A nanobody against bacterial limonene-1,2-epoxide hydrolase faced a mixed chemical problem at this site. Helices presented nonpolar side chains, which gain from burial, while nearby loops exposed backbone groups, which need hydrogen-bond partners once water is displaced. All structures here were computed, and every change in binding was a prediction rather than a measurement.

Target sequence: MSNSDVITAFCEAWAERDLDKIMDFFTDDAVYHNIPVDPASVGKEEIRAVIESFTAAPQSIEFKVHHQAESSDGVVMNERTDVFRIGDGAIQLRVMGTFELTDGKISAWRDYFDMQQYMNQLPQQGQSS

Starting nanobody: DVQLQASGGGSVQAGGSLRLSCVASQNIKRFFYMGWYRQVPGSQRERVALILLNYRQYAGSVEGRFTISRDNAKNSIYLQMNNLKPEDSAVYYCRAESKDDYWGQGTQVTVSS

The predicted pose of the binder on its target:
């Protein structure tokens, strides 16, 4: 199974919103960094906390991979749209991801995205009636 | 089942300060985001402040005067409101969204000139 195949399976696994299954893709000492948000999460405990905040709330999650490439030294990069459906709405976040793997598990994951694009999609008005 | 309890409203003169509190019945780390909204009669509830991870965002009309904060140990968010103006008078609601959308009961803020 190529590193690229592992990342394809990883992205598809988010649709099940199964936190334990998602966490099985990481090495014990993996580093996860949403680049606009410091600091990075180091190790499974910290990574689990961040991923739990994103997997518990939405009714559905889809990582729509548009392009994916693997470098000669095994680094996987993809361009995707991450769709989170919450209530009657959806947040669509355009992301460039970089994945480093060790023995078929993610040892580093960096997502590059526009944080303002994300925040502007959260509800500006609530139900009044 | 999640309950949000908002408090800290009251009456103040223009230029005064108030601090609103919102206590959740669950660990607030489980919410996608939390925020404060306000409503005047005849209008929709409008977002005043939002907190997601370490990011905070404010409505333009309150930026520089209001500060949202979070205390995970107390399952609480707060809204510090400084230099209050009569147009800040409203019922203030805390909100948390996860699988479902949760609202606290409102707390009235009244600012007299």
């Amino acid at each position: 199974m190529s590193n690229s195949d592992v990342i394809t399976a990883f992205c598809e696994a988010w649709a099940e919103r199964d936190l334990d299954k998602i966490m099985d893709f990481f090495t014990d000492d993996a580093v996860y960094h949403n680049i606009p948000v410091d600091p990075a999460s180091v190790g499974k405990e910290e990574i689990r906390a961040v991923i739990e905040s994103f997997t518990a709330a939405p009714q559905s999650i889809e990582f729509k991979v548009h392009h994916q490439a693997e470098s000669s030294d095994g680094v996987v990069m993809n361009e995707r749209t991450d769709v989170f459906r919450i209530g009657d709405g959806a947040i669509q976040l355009r992301v460039m991801g970089t994945f480093e793997l060790t023995d078929g598990k993610i040892s580093a994951w960096r997502d590059y995205f526009d944080m303002q694009q994300y925040m502007n999609q959260l509800p500006q008005q609530g139900q009044s009636s | 089942d999640v309950q949000l309890q908002a408090s800290g409203g009251g009456s103040v003169q223009a230029g005064g300060s108030l601090r609103l509190s919102c206590v959740a019945s669950q660990n607030i780390k489980r919410f996608f985001y939390m925020g404060w909204y306000r409503q005047v009669p005849g209008s929709q509830r409008e977002r005043v402040a939002l907190i997601l991870l370490n990011y905070r965002q404010y409505a333009g009309s309150v930026e520089g005067r209001f500060t949202i904060s979070r205390d995970n140990a107390k399952n609480s968010i707060y809204l510090q409101m400084n230099n209050l103006k009569p147009e800040d008078s409203a019922v203030y609601y805390c909100r948390a969204e996860s699988k479902d959308d949760y609202w606290g009961q409102g707390t009235q803020v009244t600012v007299s000139s």

Numbering ran sequentially along each chain, not by an antibody scheme. Each mutant was made from, and compared with, the parent sequence, meaning the best nanobody up to that point.

## Mutant 1: F32N, L52I

In the nanobody's CDR1, F32 lay against target F54, A57, I86, I91 and Y118, while L52 in CDR2 touched Y118. The double mutant came out far ahead in the prediction, and both substitutions were kept.

The pose shifted. N32 had no steady partner, whereas I52 met target M115, Y118 and M119. Binder L53 gained target V37, while binder Y33, Y55 and E97 lost P123, V37 and I86, respectively. A better fit against the methionine-bearing helix may have outweighed the losses, although neither substitution was tested alone.

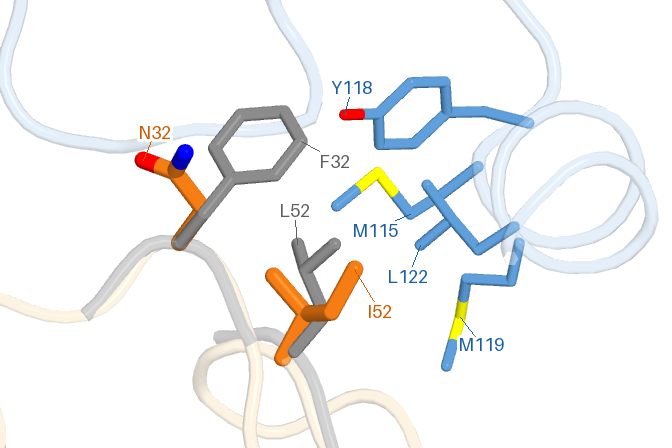
F32N and L52I near target M115, Y118 and M119, with the old binder overlaid on the new pose (old side chains gray, new ones orange, target residues blue). Here and below, any dashes link polar atoms that lie close in one sampled model; the discussion ignores those that don't recur across predictions.

## Mutant 2: L53W

Binder L53 rested on target V37. Tryptophan here was strongly disfavored by the calculation. No reliable binding mode emerged, perhaps because the indole was too bulky to sit beside this target loop.

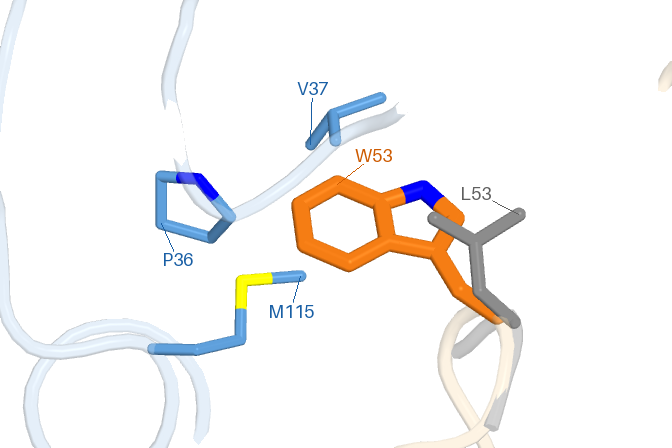
L53W overlaid on the parent pose, near target P36, V37 and M115.

## Mutant 3: Y55F, K99R

Binder Y55 hydrogen-bonded to the backbone of target P36 and touched M115 and M119, while K99 in CDR3 grazed target A56. The mutant underperformed badly in silico and could not be placed with confidence. Loss of the tyrosine's hydrogen-bonding hydroxyl was a plausible cause, though K99R may have contributed.

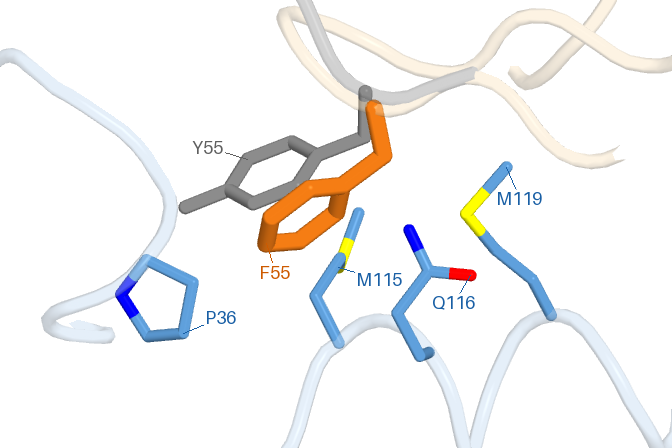
Y55F overlaid on the parent pose, near target P36, M115 and M119.

## Mutant 4: Q57L, K99V

Binder Q57 formed hydrogen bonds to target Q116 and N120 and leaned on M119; K99 only brushed target A56. This pair was expected to hurt greatly, and its pose was uncertain. Leucine cannot reproduce an amide's hydrogen bonds, which made Q57L the likelier culprit.

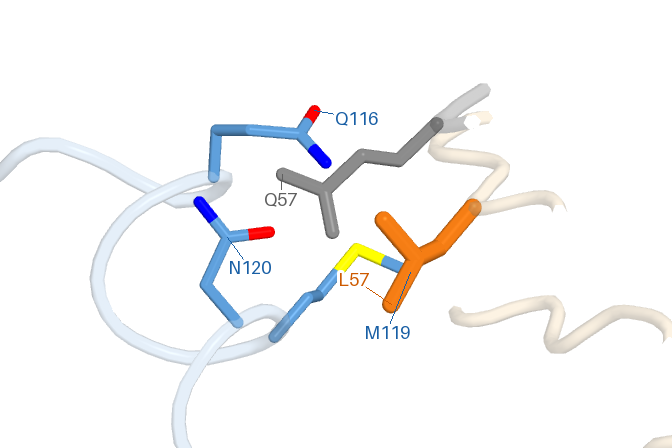
Q57L beside target Q116, M119 and N120.

## Mutant 5: Y33M, L53I, Y55F, R95H

Binder Y33, L53 and R95 touched target L122, V37 and P123, respectively, and Y55 bridged target P36 and the two methionines. The mutant fell far behind in the prediction, with no dependable pose. The hydroxyl at position 55 was again missing, but any of the four changes could have mattered.

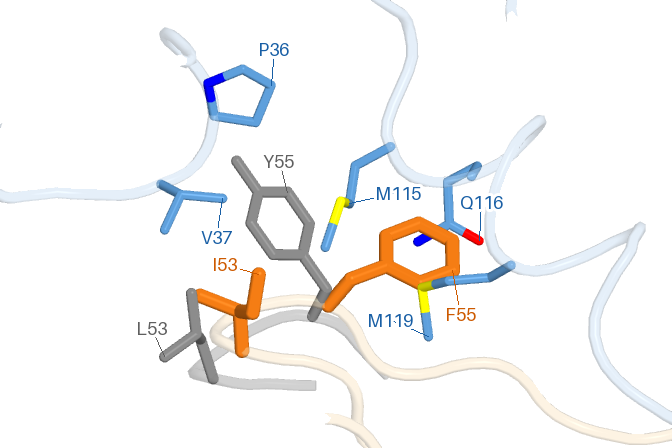
Y55F and L53I overlaid on the parent pose, near target P36, V37, M115 and M119.

## Mutant 6: L50F

Binder L50 nestled against target M119 and L122. With phenylalanine there, the nanobody was expected to be a much weaker binder, and no convincing complex was found. Since both residues are nonpolar, the size or flatness of the ring probably made the difference.

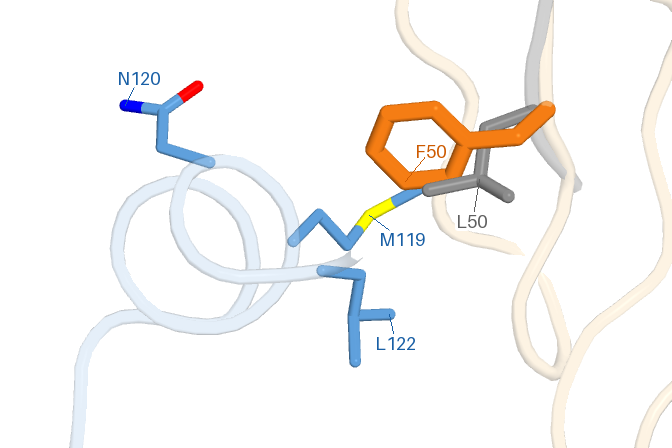
L50F overlaid on the parent pose, near target M119, N120 and L122.

## Mutant 7: R95G

R95, in CDR3, lay against target P123. Removing its side chain was disfavored by the calculation. Glycine made no lasting contact, and two framework hydrogen bonds to the target backbone disappeared, from binder Y37 to P123 and from binder R45 to G126. Arginine may therefore have helped hold the target's tail against the framework.

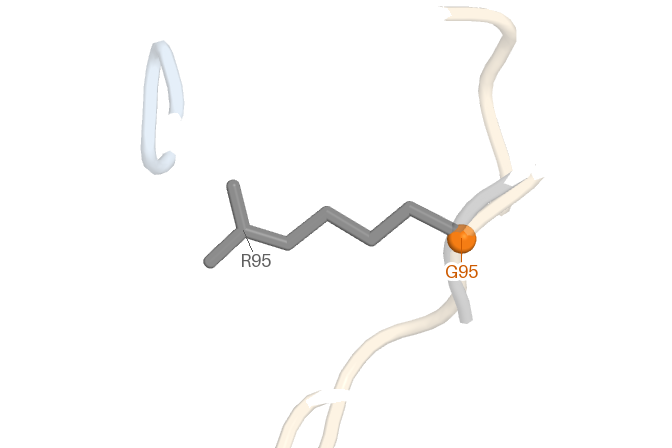
R95G, with the old binder overlaid on the new pose.

## Mutant 8: L53Y, Y55W, Q57L, R95G

Binder L53 and R95 touched target V37 and P123, while Y55 hydrogen-bonded to target P36, and Q57 to Q116 and N120. In silico the combination underperformed severely, leaving no trustworthy pose. Added bulk in CDR2 may have compounded the loss of the amide and the arginine.

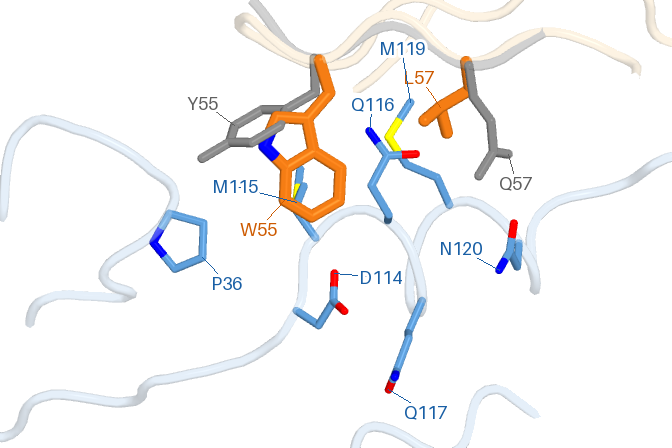
Y55W and Q57L overlaid on the parent pose, near target P36, M115, Q116, M119 and N120.

## Mutant 9: L50W, Q57Y, R95L, K99E

Binder L50 and Q57 both contacted the target helix around M119, R95 met target P123, and K99 skimmed A56. The calculation strongly disfavored the mutant and gave no clear placement. Crowding at position 50 would agree with L50F, but was not separated from the other changes.

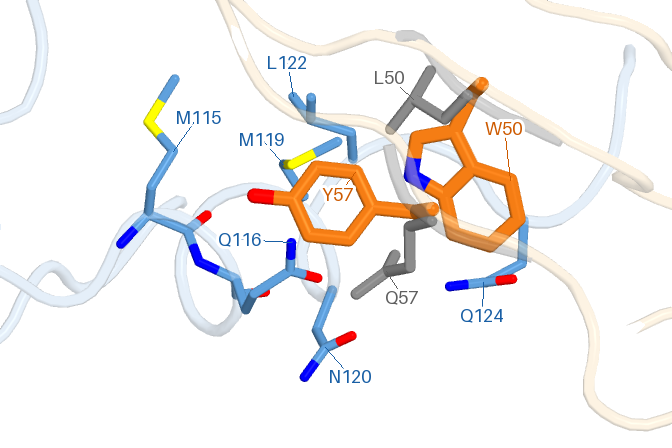
Q57Y and L50W overlaid on the parent pose, near target Q116, M119, N120 and L122.

## Mutant 10: L50Y, I52E, L53P, R95K

Binder L50 and I52 together covered target M115, Y118, M119 and L122, with L53 on V37 and R95 on P123. These substitutions were expected to hurt severely, and no firm pose resulted. Among several possible causes, glutamate would have brought a charge onto a largely nonpolar patch.

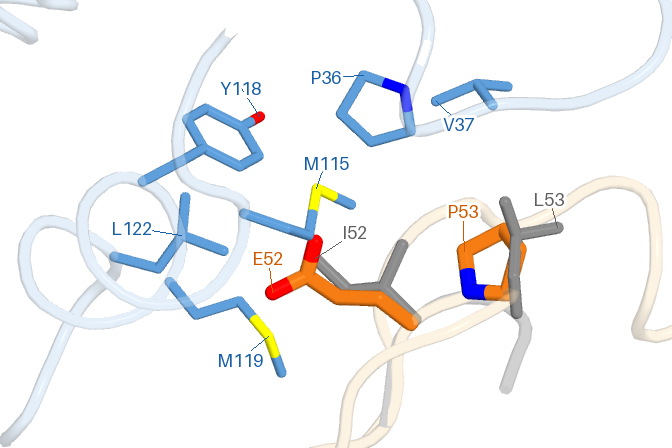
I52E and L53P overlaid on the parent pose, near target V37, M115, Y118 and M119.

## Mutant 11: Y33W, Y55H, R56T, S98R

Binder Y33 touched target L122, Y55 engaged P36, M115 and M119, R56 made a backbone hydrogen bond to target Q116, and S98 had no steady partner. The mutant outperformed the parent sequence in silico, and all four substitutions were carried forward.

W33 reached target P123 as well as L122. H55 preserved the tyrosine's contacts, including the hydrogen bond that phenylalanine could not offer. T56 kept the backbone bond, and R98 remained unengaged. The broader ring at position 33 was a plausible, though unisolated, source of the gain.

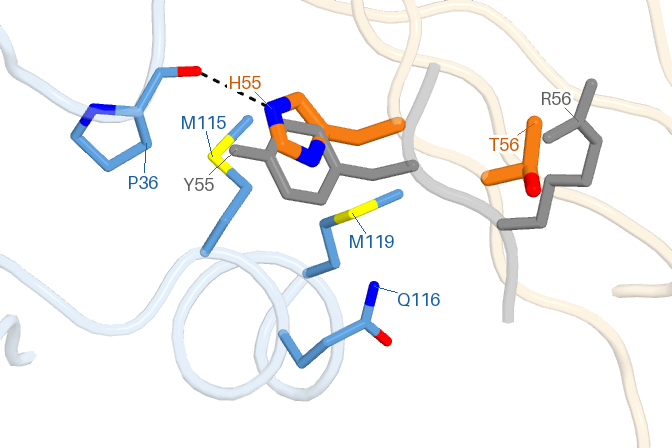
Y55H and R56T beside target P36, M115, Q116 and M119.

## Mutant 12: R95Y

Binder R95 now both touched target P123 and hydrogen-bonded to the backbone of Q125. Tyrosine came out behind in the prediction. It held no steady contact, suggesting that a rigid ring could not replace arginine's flexible stem and hydrogen-bonding tip.

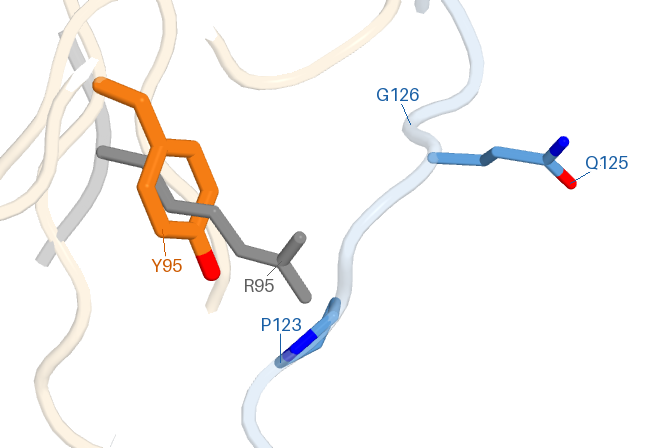
R95Y beside target P123, Q125 and G126.

## Mutant 13: Q57N

Binder Q57 still linked target Q116 and N120 while resting on M119. Shortening it by one methylene was expected to help, and N57 entered the parent sequence. The same contacts persisted, so they did not explain the gain; a shorter amide may simply have cost less to immobilize.

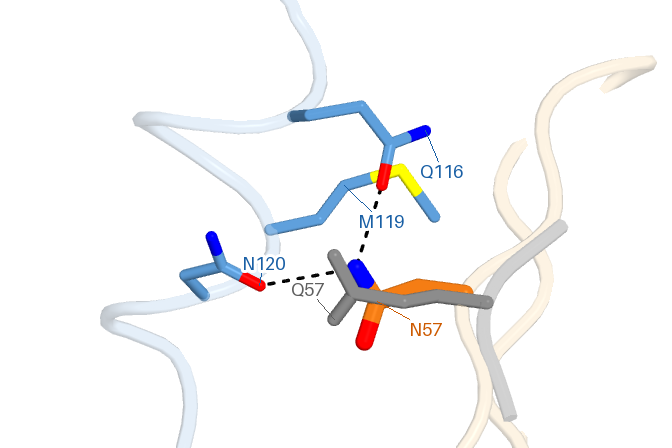
Q57N beside target Q116, M119 and N120.

## Mutant 14: N32S, W33V

Binder N32 grazed target S53, whereas W33 covered L122 and P123. A far weaker binder was predicted, with no reliable orientation. Valine was probably too small to span the tryptophan's two partners, although an effect of N32S was not excluded.

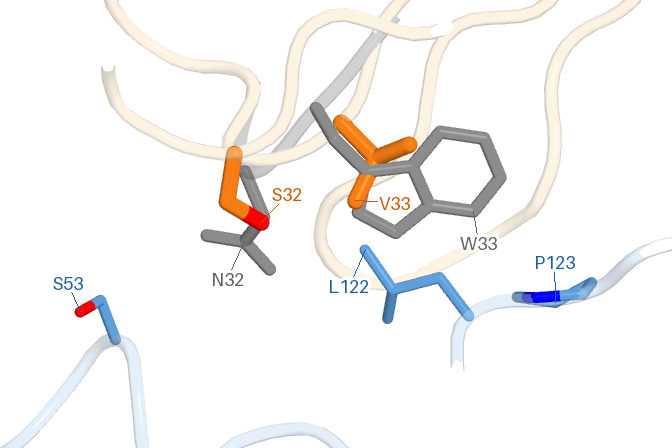
W33V and N32S overlaid on the parent pose, near target S53, L122 and P123.

## Mutant 15: R95W

Tryptophan replaced the binder arginine that engaged target P123 and the Q125 backbone. It underperformed by a wide margin in silico, and the complex was left ill-defined. The large, rigid indole probably fitted poorly beside the target's tail.

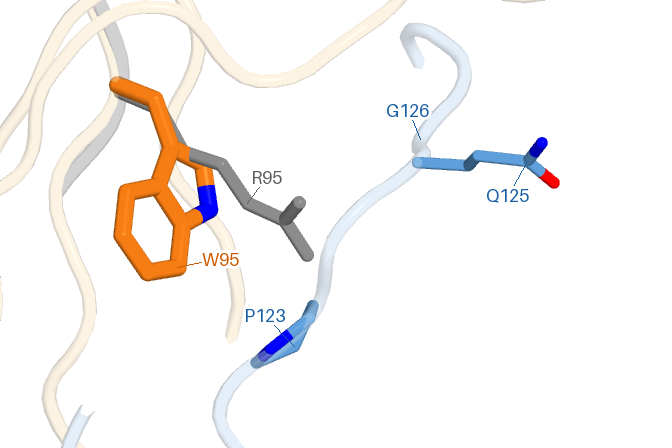
R95W overlaid on the parent pose, near target P123, Q125 and G126.

## Mutant 16: L53S, K99L

Binder L53 by now only brushed target V37 and D38, as K99 did A56 and A57. The calculation favored the pair, and both were retained. S53 kept the same light contacts, while L99 skimmed target E52, S53 and A56. Such marginal contacts neither explained the gain nor showed which substitution supplied it.

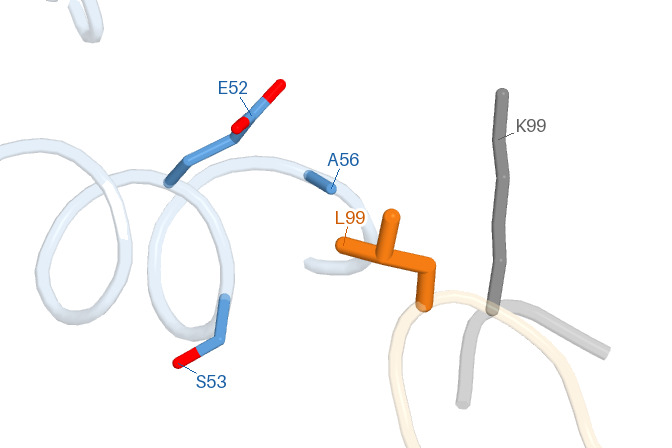
K99L beside target E52, S53 and A56.

## Mutant 17: T56I, N57F

Binder T56 made a backbone hydrogen bond to target Q116, and N57 bonded to Q116 and N120 while touching M119. The prediction put this mutant far behind, without a credible pose. As in the other mutants lacking an amide at position 57, lost hydrogen bonds were a likely factor.

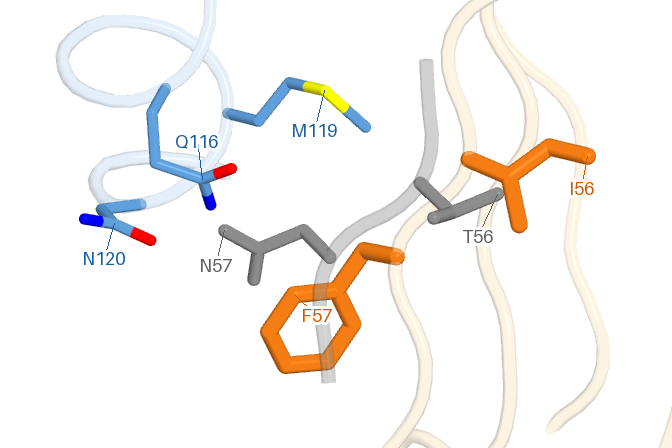
N57F and T56I beside target Q116, M119 and N120.

## Mutant 18: L99A, D101N

Binder L99 lightly touched target E52, S53 and A56, and D101 had no steady partner. The mutant came out about level in the prediction, so the parent sequence stood. A99 grazed target A56 and A57 and N101 stayed unengaged, suggesting that both positions were peripheral.

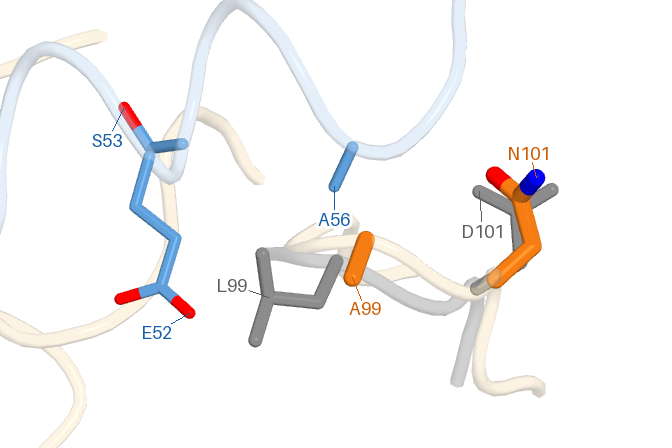
L99A and D101N near target E52, S53 and A56.

## What the predictions favored

The best design was mutant 16, expected to be a far stronger binder than the starting nanobody and modelled with a confident interface. It carried F32N, Y33W, L52I, L53S, Y55H, R56T, Q57N, S98R and K99L.

Final sequence: DVQLQASGGGSVQAGGSLRLSCVASQNIKRFNWMGWYRQVPGSQRERVALIISNHTNYAGSVEGRFTISRDNAKNSIYLQMNNLKPEDSAVYYCRAERLDDYWGQGTQVTVSS

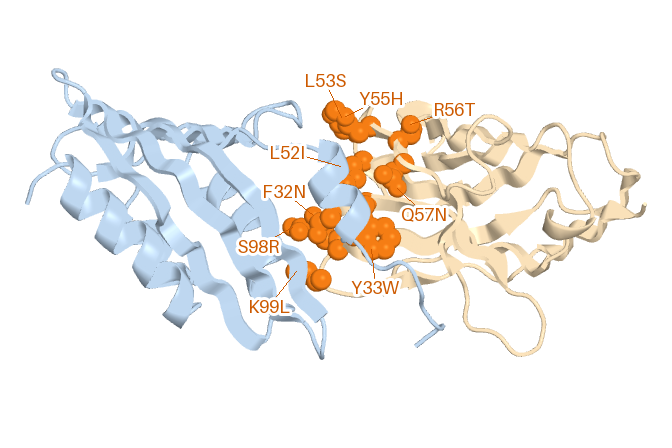
The final complex, with the target pale blue, the binder pale orange and the side chains that differ from the start as orange spheres.

The predictions favored aliphatic side chains at binder positions 50 and 52 over target M115, Y118, M119 and L122, and a broad aromatic at 33 over L122 and P123. Around this nonpolar core they preferred a hydrogen-bonding ring at 55 for the backbone of target P36, and a short amide at 57 for Q116 and N120. The target's tail was held by binder R95 together with framework residues Y37, Q44 to R47 and W103, in good part through hydrogen bonds to its backbone.

Single substitutions argued against phenylalanine at 50, tryptophan at 53 and replacing R95. Combined substitutions warned, less directly, against a small residue at 33, a charge at 52 and the loss of hydrogen bonding at 55 or 57. Positions 98, 99 and 101 appeared to leave more room for variation.